# Fitting a Minibinder to a Dioxygenase Component

A loop histidine, able both to pack and to hydrogen-bond, stands out among the prolines, leucines and phenylalanines of this site. The target is the dioxygenase ferredoxin reductase component from Pseudomonadota, possibly just one domain of it. All structures and binding effects here are predicted, not measured.

Target sequence: MTWHTLCGSDELPVGEMKSFIVDKHKIVLYHLSDGFFATQASCTHTFAPLARGKQLEDCKVQCPLHRARFDIRTGAVLDWANFPPGIQLLNVVRGEKALQTYKVSVKSGQVRVSVPEA

Starting minibinder, 73 residues: QLRKEFKELMKEIKENPPEEYKDYWDMMYDNSVEVADDFESDEKLKEYMKDILILVKIYAGSFVEKIEELLNN

Computed backbone of the complex, before any changes:
Amino acid sequence: MTWHTLCGSDELPVGEMKSFIVDKHKIVLYHLSDGFFATQASCTHTFAPLARGKQLEDCKVQCPLHRARFDIRTGAVLDWANFPPGIQLLNVVRGEKALQTYKVSVKSGQVRVSVPEA
Amino acid sequence: QLRKEFKELMKEIKENPPEEYKDYWDMMYDNSVEVADDFESDEKLKEYMKDILILVKIYAGSFVEKIEELLNN
């Protein structure tokens, strides 16, 4: 595990998210009311970029394609893919899977993420 | 070359979608071309395209033969 600087803490407004590539790991950084959090960048359903999705109340991220919803702090599945009607056929082969999360630290106004060594 | 042909097919579906899924296929195009760029091999891209085939069968059935052709060479 190694720490990487992503951005200044004032560069990402509360309620926004931004993707980064860190030592070959694609991640999304989120600025929540209680701090910064990070997950893998790809939805676990069909790999859509979560940064194109929506950050919702109660610290949720919604995938842009099939509306799977995850808890940003824990990566837990809150709602599995449910859009459009009929997506259930794909869900037979793409079952629920949590997001990988990463530790985030803010030091001296810089947001840092801890990722596995390449 | 497979990645280019896949992107062209996704664009064709976006431009000629079933009416009830027009907004869905606009969104699918934007996201799937980005996903396709992340794969390092045609083999991994083809695994993704098998998921896309399922979606095409459900939401754009007239394109099934075209995506099957790409999967099979």
């Amino acid at each position: 595990m190694t720490w990487h600087t992503l951005c200044g803490s004032d560069e990402l407004p509360v309620g926004e998210m931004k993707s980064f590539i860190v030592d070959k790991h694609k991640i999304v950084l989120y600025h929540l009311s209680d701090g910064f959090f990070a997950t893998q960048a790809s939805c676990t359903h069909t790999f859509a970029p979560l940064a194109r999705g929506k950050q919702l109340e109660d610290c949720k991220v919604q995938c842009p394609l099939h509306r799977a919803r995850f808890d940003i702090r824990t990566g837990a599945v809150l709602d599995w893919a449910n859009f459009p009607p009929g997506i259930q056929l794909l869900n037979v082969v793409r079952g629920e899977k949590a997001l990988q999360t990463y530790k985030v630290s803010v030091k001296s106004g810089q947001v840092r993420v801890s990722v596995p060594e390449a | 070359q497979l990645r280019k042909e896949f992107k062209e097919l996704m664009k064709e579906i976006k431009e000629n979608p079933p009416e009830e899924y027009k907004d869905y296929w606009d969104m699918m195009y934007d996201n799937s071309v980005e996903v396709a760029d992340d794969f390092e091999s045609d083999e991994k891209l083809k695994e993704y395209m098998k998921d896309i085939l399922i979606l095409v069968k459900i939401y754009a059935g007239s394109f099934v033969e075209k995506i099957e052709e790409l999967l099979n060479n």

The binder's second and third helices face the site, and every mutation is in the binder.

## Beside the target's arginines

Problem 1. Binder Y21 grazes target P84, while D51 touches target L90 and forms a salt bridge with R94. Does Y21W+D51P weaken or strengthen binding?

Solution. It weakens predicted binding. W21 reaches target F83, P84 and P85, and P51 meets L90 and V93, but the salt bridges to target R94 and R52 disappear. Proline may disturb the third helix.

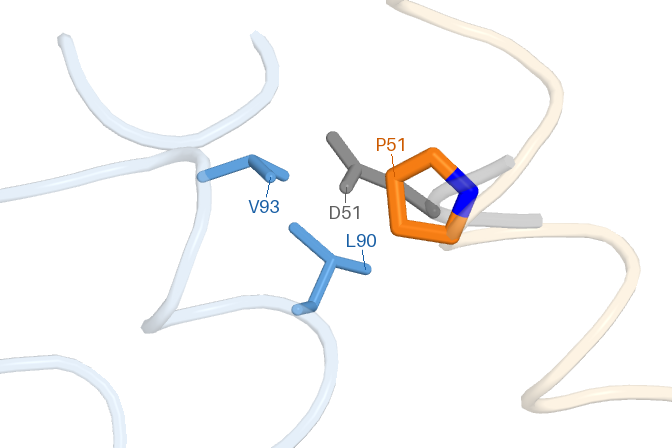
D51P is shown by target L90 and V93, the old binder overlaid on the new pose, with the old side chain gray, the new orange and target residues blue. Dashes in these pictures mark polar contacts in a single prediction; a bond that most other predictions lack is treated as absent in the text.

Problem 2. Binder E34 touches target P49 and pairs with R52, as D51 pairs with target R94. State how E34W+D51T alters the interaction.

Solution. The predicted interaction is enhanced, making this the current lead. W34 lies against target P49 and R52, and T51 against L90. Both salt bridges go, suggesting that packing can outweigh charge pairing here.

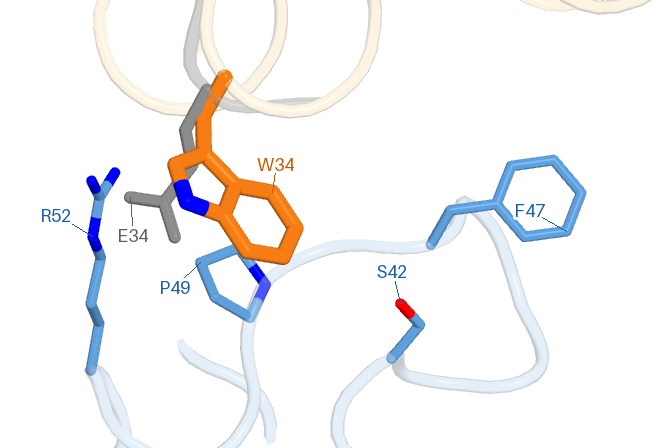
E34W is shown with target P49 and R52.

## Around the histidine and proline-bearing loops

Problem 3. On the second helix, Y24 hydrogen-bonds to target H66 and rests against it and P84; M27 touches target L65. True or false: Y24F+M27H makes a weaker binder.

Solution. True, it is predicted to be far weaker, with no reliable pose. Phenylalanine lacks the hydrogen-bonding hydroxyl, though a polar histidine beside target L65 may also hurt.

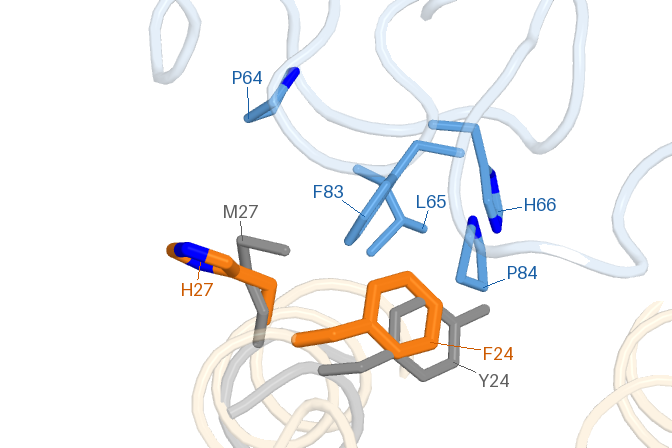
Y24F+M27H is shown with target L65, H66 and P84.

Problem 4. Binder N31 touches target P49 and L65, I54 touches target L90, and Y59 hydrogen-bonds to the target backbone at P84, P85 and I87. How would you characterise the impact of N31D+I54V+Y59L on the bound state?

Solution. The modelled bound state is greatly destabilised. The binder shifts and Y24 loses target H66. D31 only skims target P64 and L65, while V54 and L59 make no lasting contact, perhaps being too short.

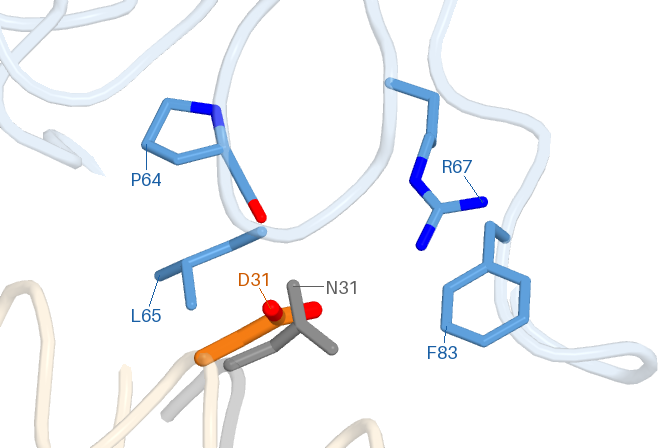
N31D is shown by target P64 and L65, the old binder overlaid on the new pose.

Problem 5. Binder N31 and Y59 start from those same contacts, while E47 has no steady partner. Identify the impact of N31M+E47D+Y59F on binding strength.

Solution. Predicted strength increases, and this becomes the current lead. M31 spans target P49, R52, P64 and L65, although W34 leaves R52. F59 gives up hydrogen bonding and lies along target P84 through I87. Broader nonpolar packing plausibly explains the gain.

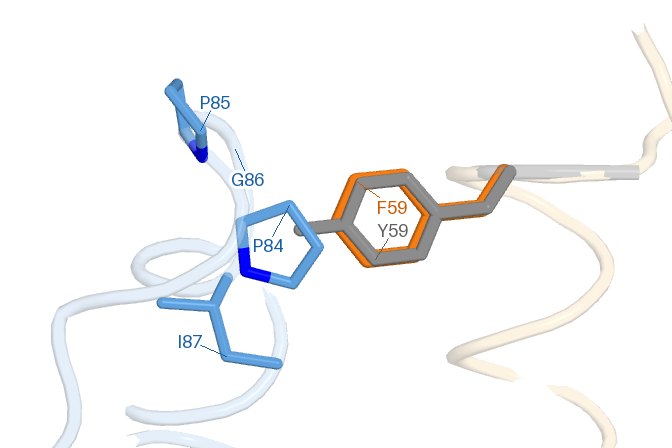
Y59F is shown with target P84, P85, G86 and I87.

Problem 6. Binder M31 spans that patch, W34 touches target P49, and T51 touches target L90. Does M31N+W34E+T51D weaken or strengthen binding?

Solution. It sharply weakens predicted binding. The salt bridges to target R52 and R94 return, but N31 reaches only target L65. Charge pairs apparently cannot replace the lost packing.

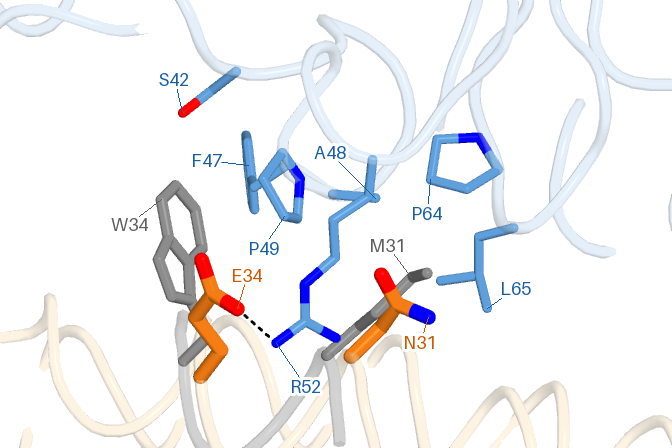
M31N+W34E is shown with target P49, R52 and L65.

Problem 7. Binder Y24 hydrogen-bonds to target H66, and D38 forms a salt bridge with target K26. State how Y24F+D38Q alters the interaction.

Solution. The computed interaction is greatly diminished, leaving no dependable pose. Losing the hydroxyl, the charge or both could be responsible.

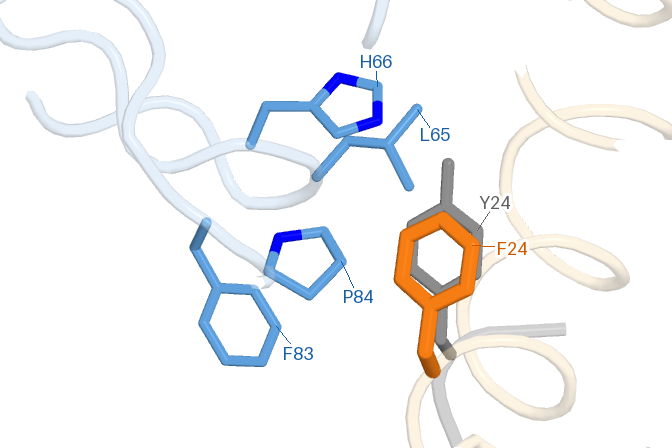
Y24F is shown with target H66 and P84.

Problem 8. Binder Y24 sits against target H66 and P84, T51 against target L90, and I58 against target G86 and L89. True or false: Y24L+T51L+I58M makes a weaker binder.

Solution. True, predicted binding is much weaker, and the placement is uncertain. Leucine offers neither tyrosine's ring nor its hydroxyl, a likely cost, though the other mutations may contribute.

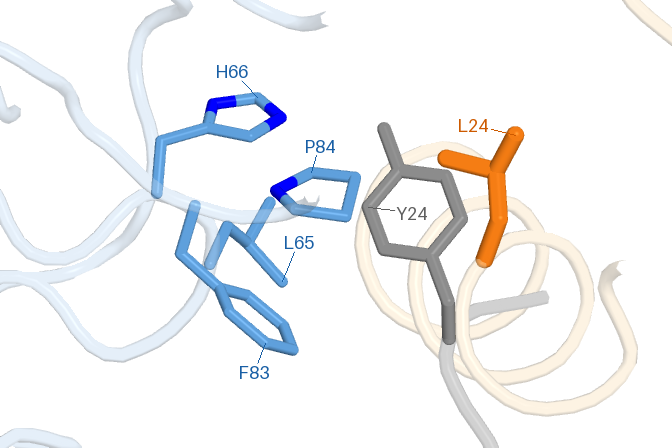
Y24L is shown with target H66 and P84.

Problem 9. Binder Y24 engages target H66, and I54 leans on target L90. How would you characterise the impact of Y24Q+I54N on the bound state?

Solution. It is severely destabilised in the prediction, with no clear pose. Glutamine can hydrogen-bond but probably cannot pack like a ring, and polar asparagine is an unlikely partner for leucine.

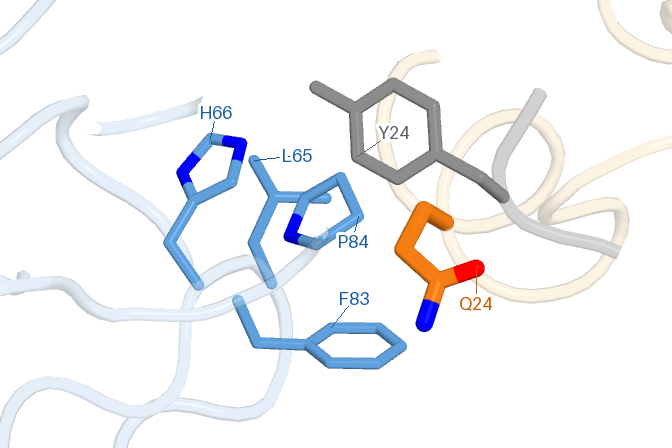
Y24Q is shown with target H66 and P84.

Problem 10. Binder M31 covers target P49, R52, P64 and L65; binder K66, on the fourth helix, makes no steady contact. Identify the impact of M31D+K66Y on binding strength.

Solution. Predicted strength decreases steeply, and no trustworthy pose emerges. Despite the nearby arginine, a short, charged aspartate probably suits this largely nonpolar patch poorly.

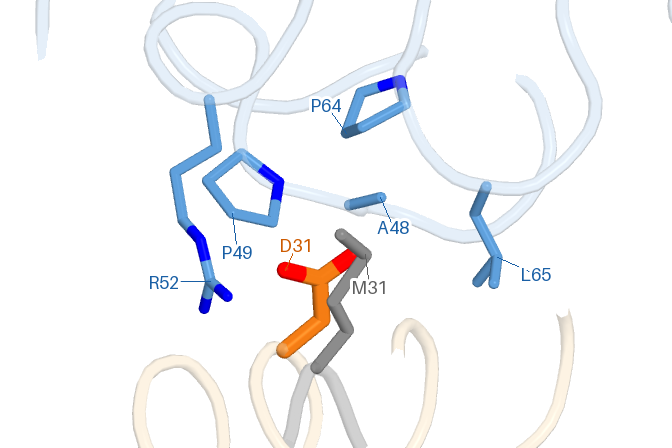
M31D is overlaid on the earlier pose by target P49, R52, P64 and L65.

## The third helix and its neighbours

Problem 11. Binder D30 brushes target R52, I54 touches target L90, and F59 lines target P84 through I87. Does D30L+I54M+F59N weaken or strengthen binding?

Solution. It greatly weakens predicted binding, and the binder cannot be placed reliably. Losing the ring at position 59 is a plausible cause, though not an isolated one.

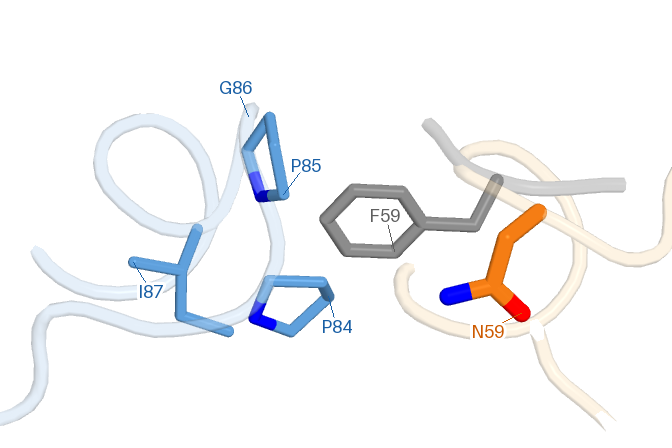
F59N is shown with target P84 through I87.

Problem 12. Binder Y48 rests on target F47, I58 on target G86 and L89, and F59 on target P84 through I87. State how Y48I+I58V+F59Y alters the interaction.

Solution. The modelled interaction is much diminished, with no convincing pose. Earlier designs dock with Y59, so the smaller side chains at 48 and 58 probably contribute.

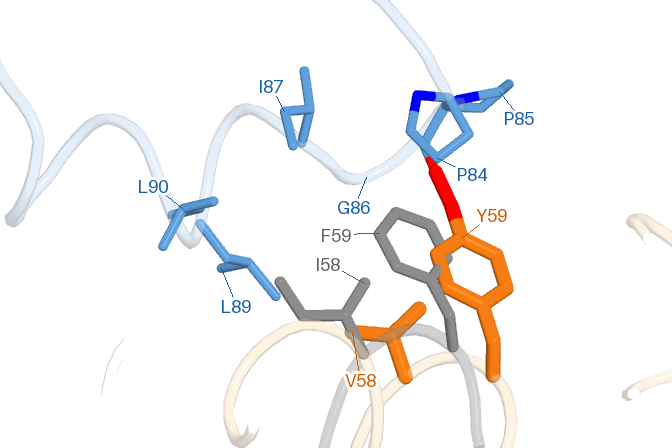
I58V+F59Y is shown with target P84, G86 and L89.

Problem 13. Binder Y24 meets target H66 and P84, and binder Y48 meets target F47. True or false: Y24V+Y48F makes a weaker binder.

Solution. True, it is expected to be far weaker, and its pose is unresolved. Position 48 keeps a ring, so suspicion falls mainly on valine, whose short side chain cannot hydrogen-bond.

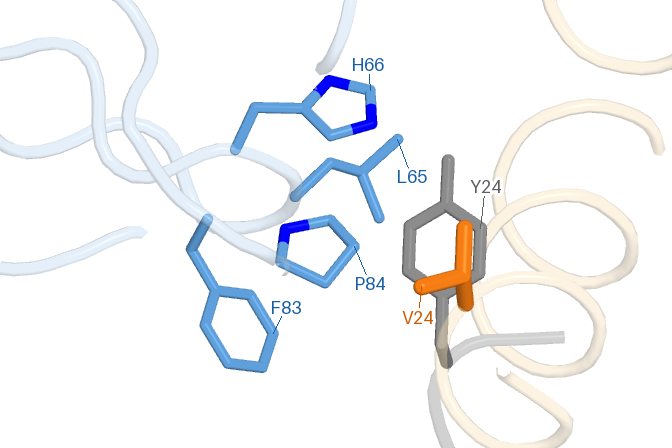
Y24V is shown with target H66 and P84.

Problem 14. Binder L55 nestles against target H66 and L90, and I58 against target G86 and L89. How would you characterise the impact of L55F+I58V on the bound state?

Solution. The computed bound state is strongly destabilised, without a settled pose. Both positions stay nonpolar, so shape probably matters: phenylalanine may crowd the site while valine leaves a gap.

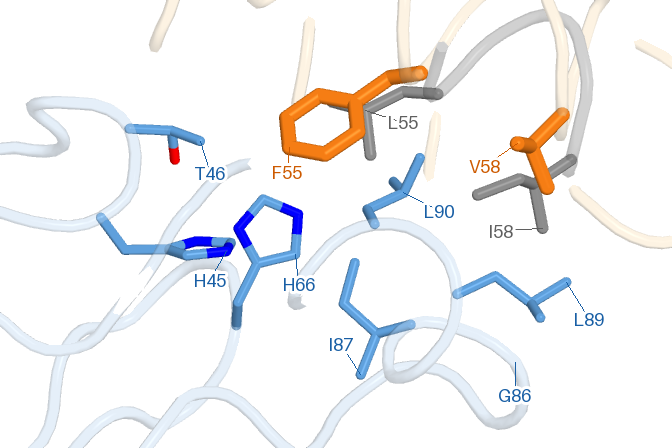
L55F+I58V is shown with target H66, G86, L89 and L90.

## Along the second helix

Problem 15. Binder M27 touches target L65, V35 touches target F47, and F59 follows target P84 through I87. Identify the impact of M27Y+V35I+F59L on binding strength.

Solution. Predicted strength decreases greatly. With no reliable pose, contacts cannot say why; added bulk at 27 and 35 and the lost ring at 59 are all candidates.

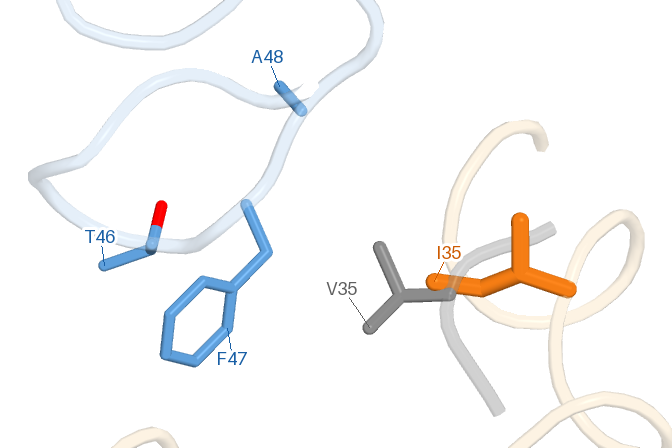
V35I is overlaid on the earlier pose by target T46, F47 and A48.

Problem 16. Binder M31 contacts target P49, R52, P64 and L65, and F59 contacts target P84 through I87. Does M31Q+F59Y weaken or strengthen binding?

Solution. It weakens predicted binding. Q31 keeps only target P49 and L65, while Y59 regains its backbone hydrogen bonds and W34 regains target R52. These seemingly fail to repay the lost nonpolar packing.

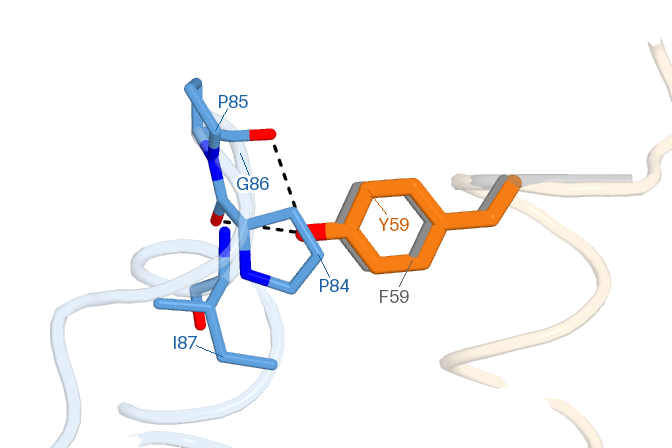
F59Y is shown with target P84 through I87.

Problem 17. Binder M31 covers the same patch, and V35 abuts target F47. State how M31L+V35Y alters the interaction.

Solution. The predicted interaction is greatly diminished. L31 holds the patch except for target P64, Y35 still meets target F47, and F59 loses target P85. Such modest changes hardly explain the drop, though branching or bulk may strain the fit.

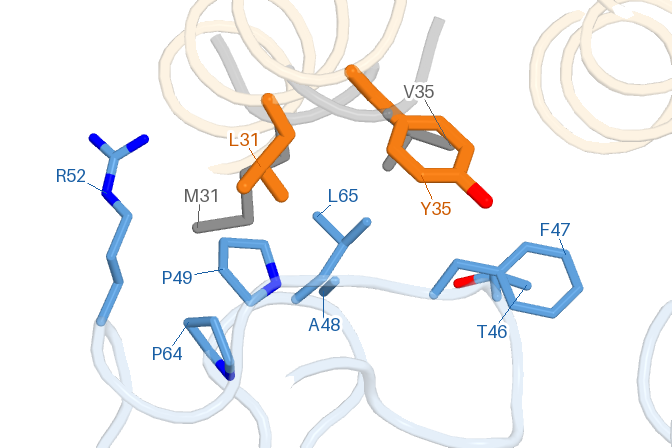
M31L+V35Y is shown with target F47, P49, P64 and L65.

Problem 18. Binder Q1, at the chain's start, has no steady partner, and M28 touches target L65. True or false: Q1G+M28Q makes a weaker binder.

Solution. False, it is predicted to bind more strongly and becomes the current lead. Q28 still touches target L65, and F59 loses target P85. The contacts do not explain the gain.

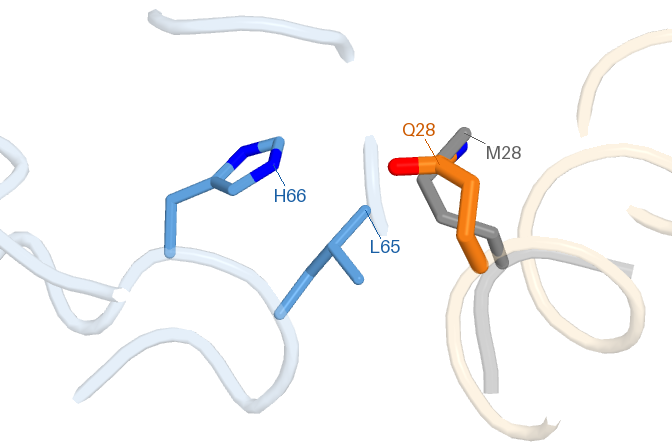
M28Q is shown with target L65 and H66.

Problem 19. Binder Q28 touches target L65, which M31 also contacts along with target P49, R52 and P64. How would you characterise the impact of Q28Y+M31E on the bound state?

Solution. The modelled bound state is heavily destabilised, with no credible pose. Burying a negative charge at 31 is probably costly, and tyrosine may crowd position 28.

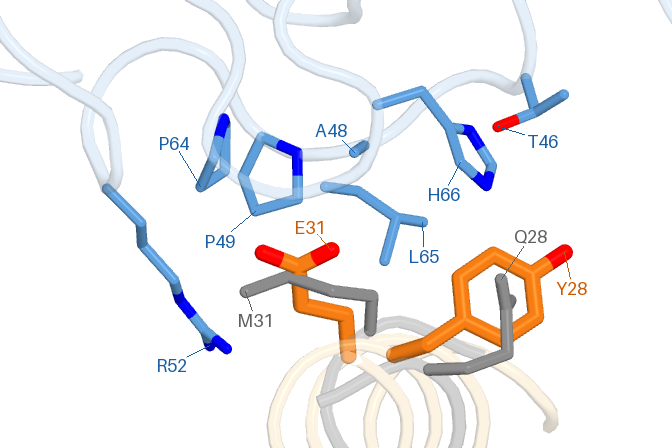
Q28Y+M31E is overlaid on the earlier pose by target P49, R52, P64 and L65.

## The whole interface

The best design comes from trial 18. It carries Q1G+M28Q+N31M+E34W+E47D+D51T+Y59F and is predicted to bind far better than the start, with a confidently modelled interface.

Final sequence: GLRKEFKELMKEIKENPPEEYKDYWDMQYDMSVWVADDFESDEKLKDYMKTILILVKIFAGSFVEKIEELLNN

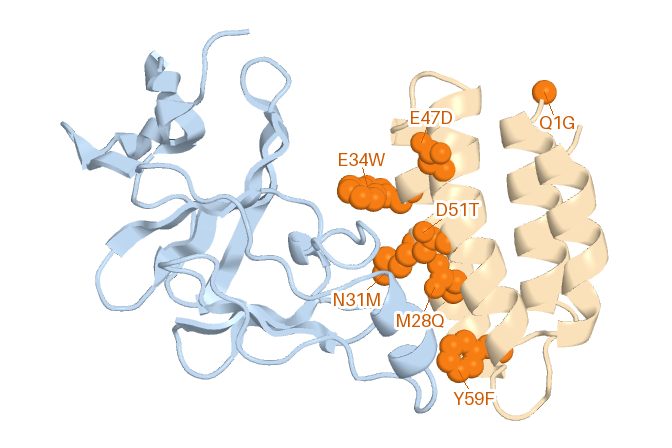
The final complex shows the target in pale blue and the binder in pale orange, with side chains changed from the start as orange spheres.

What does this target want? Every trial combines mutations, so preferences at single positions are inferences. The predictions favor tyrosine at binder position 24 to hydrogen-bond with target H66, flexible, nonpolar methionine at 31 across target P49, R52, P64 and L65, and phenylalanine at 59 against target P84, G86 and I87.

Around these, they favor binder W34 and T51, taken together, over the original acidic pair. The best design also keeps M27 and Q28 on target L65, V35 and Y48 on target F47, aliphatic I54, L55 and I58 along target L89 and L90, and D38 paired with target K26.

The predictions argue against replacing binder Y24, putting acidic or amide side chains at 31, removing the ring at 59, adding proline at 51, or resizing the nonpolar side chains at 35, 54, 55 and 58.